User: The target is a PilZ domain-containing protein from Thiotrichaceae: MENEYPPRPPRKELLFYLNILDEKTHEPLGHLVNLSNEGMMIIITDKLSAFQKGQVKNVSLQLPDFDEFTKKFINLQVEIRWMKPDINPTLYRIGCYFVEINSDDLPIIKQVQDVLGF
The starting nanobody, numbered sequentially: QVQLVESGGGSVQAGGSLRLSCAASGKNFSILAAGWFRQAPGKEREGVAALNSISGTTYYADSVKGRFTVSLDNAKNTVYLQMNSLKPEDTALYYCAALAVRISPSGRKSLRWYWGQGTQVTVSA

This is the structural model for those sequences.
Amino acid sequence: MENEYPPRPPRKELLFYLNILDEKTHEPLGHLVNLSNEGMMIIITDKLSAFQKGQVKNVSLQLPDFDEFTKKFINLQVEIRWMKPDINPTLYRIGCYFVEINSDDLPIIKQVQDVLGF
Amino acid sequence: QVQLVESGGGSVQAGGSLRLSCAASGKNFSILAAGWFRQAPGKEREGVAALNSISGTTYYADSVKGRFTVSLDNAKNTVYLQMNSLKPEDTALYYCAALAVRISPSGRKSLRWYWGQGTQVTVSA
């Protein structure tokens, strides 16, 4: 039996979380909790109805306000792959793959992993 | 610059304990996160334990969970790693690392990892 899909790269846990916003309205959606070059996991407290498995969603990742980060936000297009309750029953975990990332923002995804990831 | 100096490494028998210390010094800095990494000969450097200095949240590699404890004394800018139930597989050069904010005289803020020189831990069977 051949494997039909390559393994996903391991995600790095963030040492502190970053805001995830709706790209158009900038309303808060949740917080980024781990990240790889190919995907991310978000934690949310409400607005579960804003997420549906298989949905392609445009979000903004708010970057830390430090000199090393030259932008305040980057925009990401993600596909919702799974949604699960957290061990804290008031929270949900949302697993996403990146569908589209601007090529100029790829180094920033790496930078977030390098600076904030463990 | 922020300088990190590790101490407390050494040789110990399997099942033993060691406590590593890492003192951070420098001007105009604050530690946001700190932790320990290790590298055995011929292997990649791996994260061992870290903590967020604001929330106190800790992170551990699966291989050390339940055996190692990371802590930070903010007043002394010192990071500790308590290592219990040591195994030969824990033999490595252990590096302290700190994610620190520095504010320049002009008010510019930078956020960088700073690394110690490493302290050797050897666990014999």
How does it sit?

Expert: All structures and binding effects here are computed, not observed. The binder's CDR3 lies against the target's Phe66–Glu68 loop and helical Val115. Its CDR1 and CDR2 meet target Leu14–Phe16, while binder Phe37, Ala50 and Tyr59 pack against target Phe118.

User: Binder Leu99 rests on target Val115. Does Leu99Ile cost us any binding?

Expert: Yes, a loss is predicted, and no reliable pose emerges. Isoleucine branches nearer the backbone and may fit poorly here.

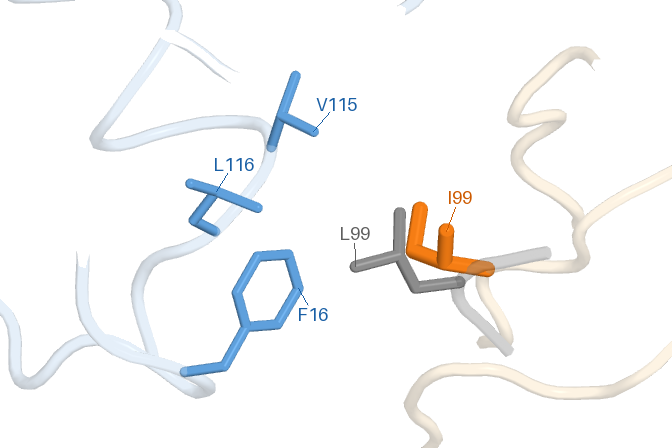
Leu99Ile overlaid near Phe16, Val115 and Leu116, with the old side chain gray, the new orange and target residues blue. In every panel, a dashed line is a polar contact in that particular model; the text follows the consensus of the predictions, so the two can differ.

User: I'm thinking about Leu32Arg with Lys109Arg. Leu32 touches target Phe16; Lys109 touches Phe66 and pairs backbones with Asp67. Worth it?

Expert: Probably, yes: a large gain is predicted, making this the incumbent, the best design so far. Both arginines keep those contacts, and binder Leu111 reaches Phe16. Arginine may suit this aromatic, acidic surface, though neither replacement can take sole credit.

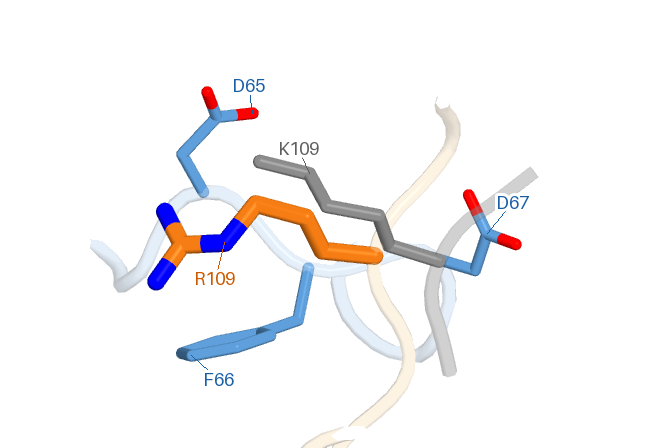
Lys109Arg beside target Asp65, Phe66 and Asp67.

User: Ser55 in CDR2 has no steady target contact. Does Ser55Asp favour binding or disfavour it?

Expert: It favours predicted binding and joins the incumbent. The aspartate makes no steady contact either, so the contacts leave this unexplained.

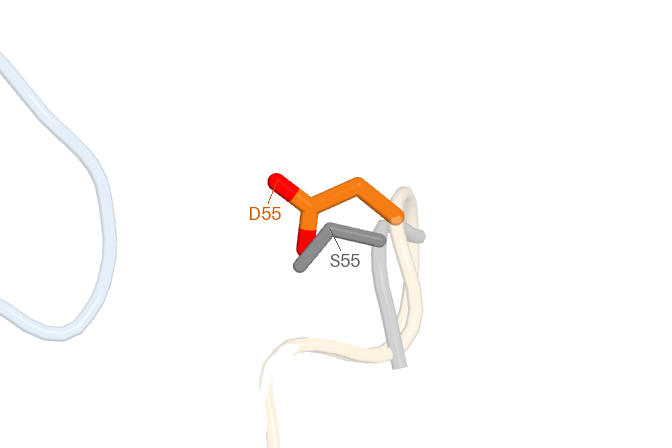
Ser55Asp, with no target residue close enough to draw.

User: Arg109 now also hydrogen-bonds to the target's Asp65 backbone. Leu111 touches Phe16, Phe66 and Val115, its backbone bonding to Glu68. Trp113 touches Leu15 and Val115 and bonds to the Asp114 and Val115 backbones. True or false: Arg109Ile, Leu111His and Trp113Phe together would cost binding.

Expert: True, the predicted loss is large, with no dependable pose. Isoleucine and phenylalanine lack side-chain hydrogen-bond donors, and histidine brings polarity to a greasy patch. Any could be responsible.

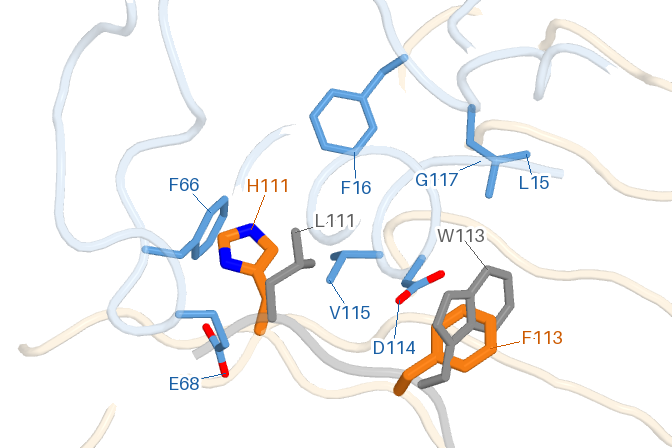
Leu111His and Trp113Phe overlaid near target Leu15, Phe16, Phe66, Glu68, Asp114, Val115 and Gly117.

User: Ala34 has no steady contact, and Ser110 grazes target Phe66 and Glu68. Does the Ala34Met, Ser110Thr variant hold on more tightly?

Expert: Seemingly not; its predicted grip stays similar, so the incumbent stands. Thr110 packs against Glu68, apparently adding little, and Met34 finds no steady partner.

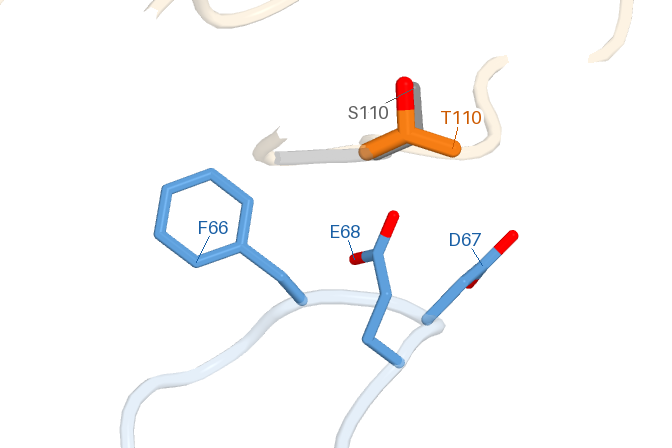
Ser110Thr beside target Phe66, Asp67 and Glu68.

User: Arg32 touches target Phe16, and Leu111 meets Phe16, Phe66 and Val115. Tyr59 packs against Glu13, Leu15 and Phe118 and bonds to the Leu14 and Leu15 backbones. Do Arg32Lys, Tyr59Ser and Leu111Val cost us anything?

Expert: Yes, predicted binding drops sharply, and the placement becomes uncertain. Serine and valine probably leave gaps in the packing, but the replacements' effects cannot be separated.

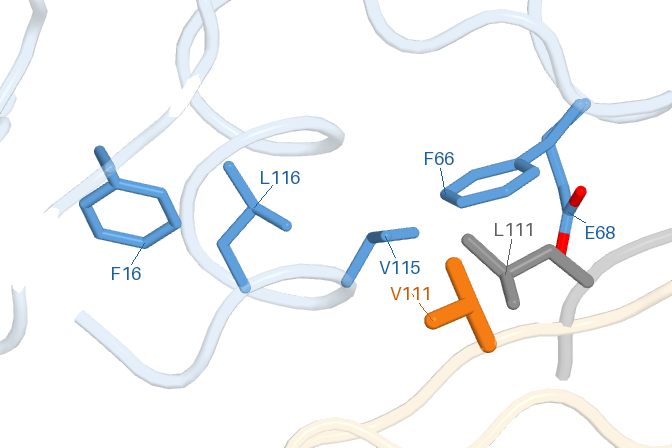
Leu111Val near target Phe16, Phe66, Glu68, Val115 and Leu116.

User: What about Ala34Met alone, at that non-contacting CDR1 position? Worth it?

Expert: Not for binding; little change is expected, and it is set aside. Met34 still makes no steady contact, although binder Ser110 gains a hydrogen bond to target Glu68.

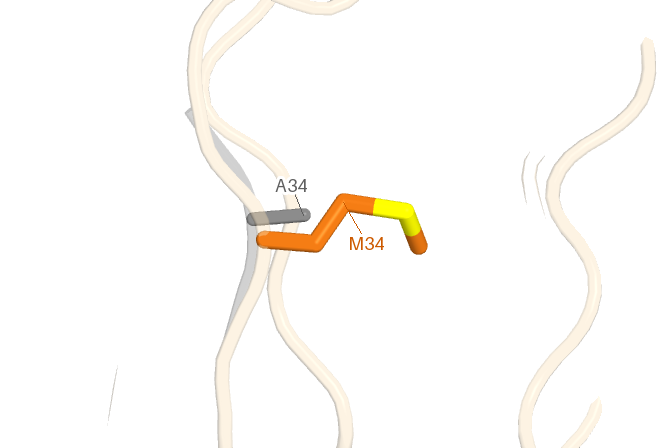
Ala34Met, with no target residue close enough to draw.

User: Thr57 has no steady partner, and Ser110 only brushes the target. Does Thr57Ile with Ser110Thr favour binding or disfavour it?

Expert: Neither, the predictions suggest, so the incumbent stays. Ile57 remains unengaged, and Thr110 merely skims Phe66, Asp67 and Glu68. Both seem too peripheral to matter.

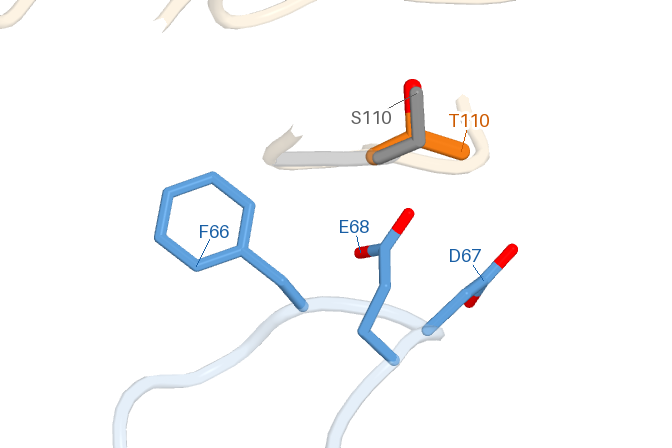
Ser110Thr near target Phe66, Asp67 and Glu68.

User: Arg109 holds target Asp65 through Asp67, and Ser110 lightly touches Phe66 and Glu68. True or false: Arg109Tyr with Ser110Ala would cost binding.

Expert: True; a steep fall is predicted, without a trustworthy pose. Losing a flexible, positive side chain beside the acidic loop is a plausible cause, though the alanine may contribute.

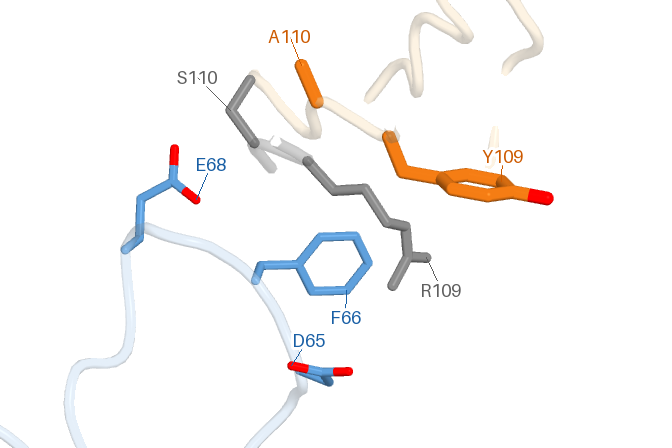
Arg109Tyr and Ser110Ala overlaid near target Asp65, Phe66 and Glu68.

User: Ile103 in CDR3 makes no steady contact. Does the Ile103Thr variant hold on more tightly?

Expert: Seemingly not; the modelled grip is about the same, and the incumbent remains. Threonine also stays unengaged, which probably explains it.

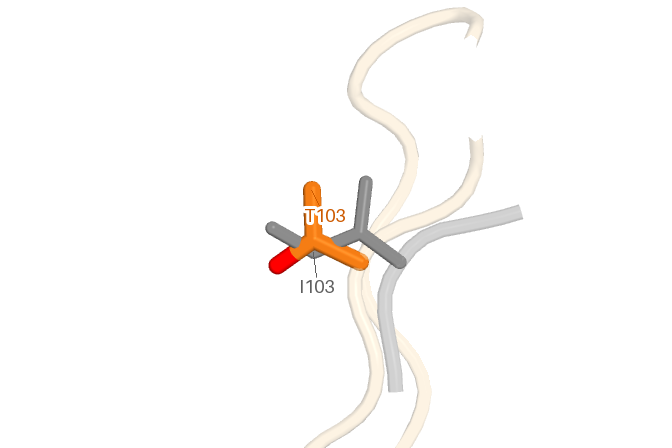
Ile103Thr, with no target residue close enough to draw.

User: Arg108 packs against target Asp67 and forms a salt bridge with it. Does Arg108Phe cost us any binding?

Expert: Yes, predicted binding weakens, so it is dropped. Phe108 packs against Asp67 and Glu68, and Arg109 gains a backbone hydrogen bond to Asp67, but these apparently cannot replace the charge pairing.

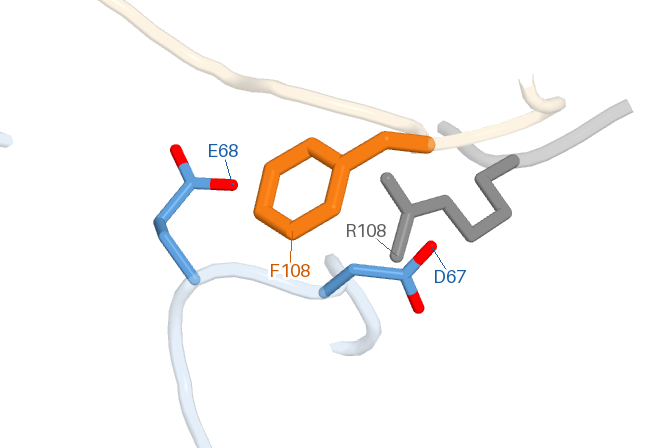
Arg108Phe beside target Asp67 and Glu68.

User: I'm thinking about Arg32Lys, Arg108Gln and Arg112Asn. Those arginines respectively touch target Phe16 and form salt bridges with Asp67 and Glu68. Worth it?

Expert: Probably not; binding is predicted to fall a long way. Lys32 still meets Phe16, but Gln108 and Asn112 hardly reach their partners. The lost salt bridges are the likeliest cause, though no replacement is isolated.

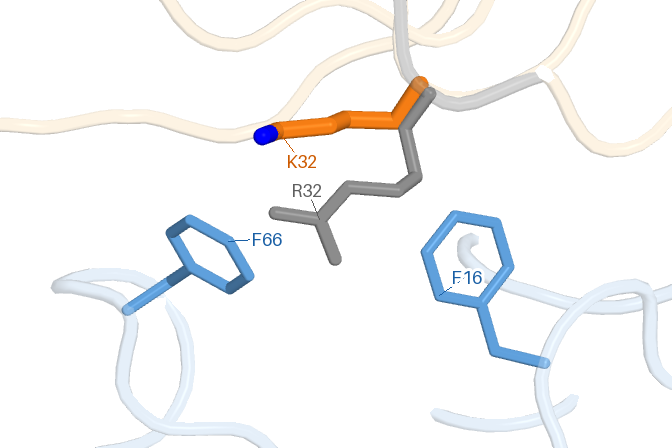
Arg32Lys near target Phe16 and Phe66.

User: Ala34 and Ile103 lack steady contacts, while Leu111 touches target Phe16, Phe66 and Val115. Do Ala34Met, Ile103Thr and Leu111Ile together favour binding or disfavour it?

Expert: They favour it in the prediction, and all enter the incumbent. Ile111 keeps Phe16, Phe66 and the backbone bond to Glu68 but leaves Val115, while Ser110 bonds to Glu68. Met34 and Thr103 stay unengaged and changed little individually, which points to the isoleucine's shape, though a joint effect is possible.

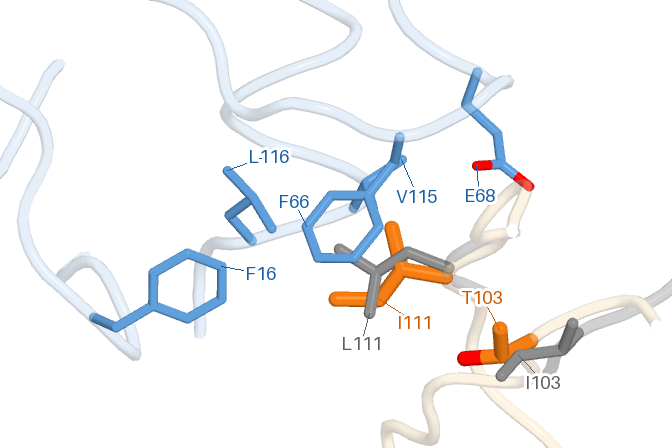
Leu111Ile and Ile103Thr, with target Phe16, Phe66, Glu68, Val115 and Leu116.

User: Arg32 now only grazes target Phe16 and Phe66. True or false: Arg32Trp would cost binding.

Expert: False; it gains predicted binding and becomes the incumbent. Trp32 packs against both phenylalanines, probably because its broad ring spans them better. Binder Asn52 and Ile54 also settle against Phe16, Ile111 trades Phe16 for Val115, and Ala33 loses Leu15.

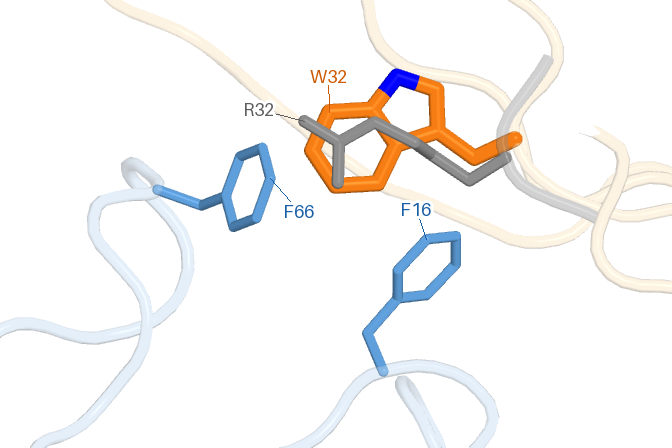
Arg32Trp beside target Phe16 and Phe66.

User: Ser110 and the backbone of Ile111 bond to target Glu68, and Ile111 packs against Phe66 and Val115. Does the Ser110His, Ile111Glu variant hold on more tightly?

Expert: Seemingly not; its predicted grip loosens greatly and the pose changes. His110 has no steady contact, while Glu111 touches target Val33 and forms a salt bridge with target Arg93. The original hydrophobic patch, flanked by acids, probably repels glutamate, though histidine may share the blame.

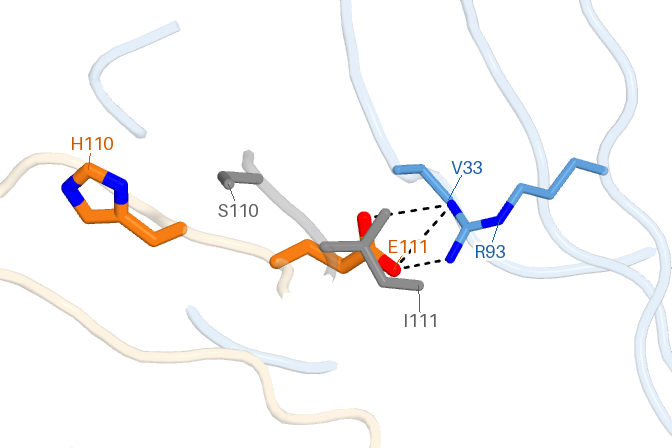
Ile111Glu and Ser110His, overlaid with the earlier binder, near target Val33 and Arg93.

User: Which design comes out best, and what does this target want?

Expert: The best carries Leu32Trp, Ala34Met, Ser55Asp, Ile103Thr, Lys109Arg and Leu111Ile. It has a confidently modelled interface and is predicted to bind far better than the start.

Its sequence: QVQLVESGGGSVQAGGSLRLSCAASGKNFSIWAMGWFRQAPGKEREGVAALNSIDGTTYYADSVKGRFTVSLDNAKNTVYLQMNSLKPEDTALYYCAALAVRTSPSGRRSIRWYWGQGTQVTVSA

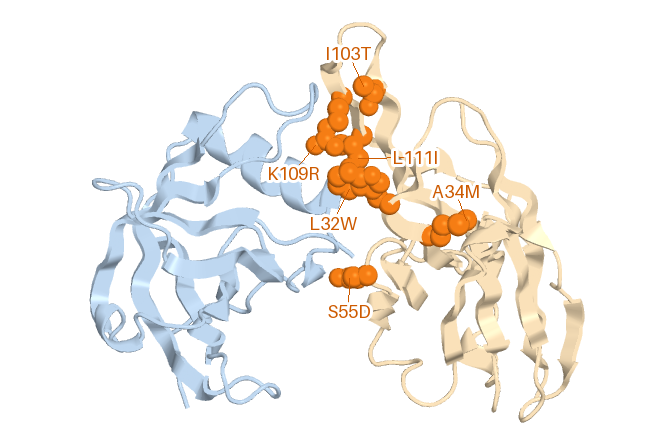
The final complex, target pale blue and binder pale orange, with changed side chains as orange spheres.

The predictions favour a large aromatic at binder position 32, across target Phe16 and Phe66, and a hydrophobic isoleucine at 111, against Phe66 and Val115. They favour keeping Tyr59 and Trp113, which combine packing with hydrogen bonds to the target's backbone, and Phe37 and Ala50 remain against Phe118.

Near the target's acidic Asp65–Glu68 loop, they favour arginines at 108, 109 and perhaps 112, although the final model shows no steady salt bridge. Leu99 and Asp55 are preferred despite lacking steady final contacts, while 34, 57 and 103 tolerate the replacements tried.

Avoid isoleucine at 99 and phenylalanine at 108. With less certainty, since these changes come in groups, avoid shrinking 59 or 113, removing the charge at 109 or 112, or making 111 small or polar.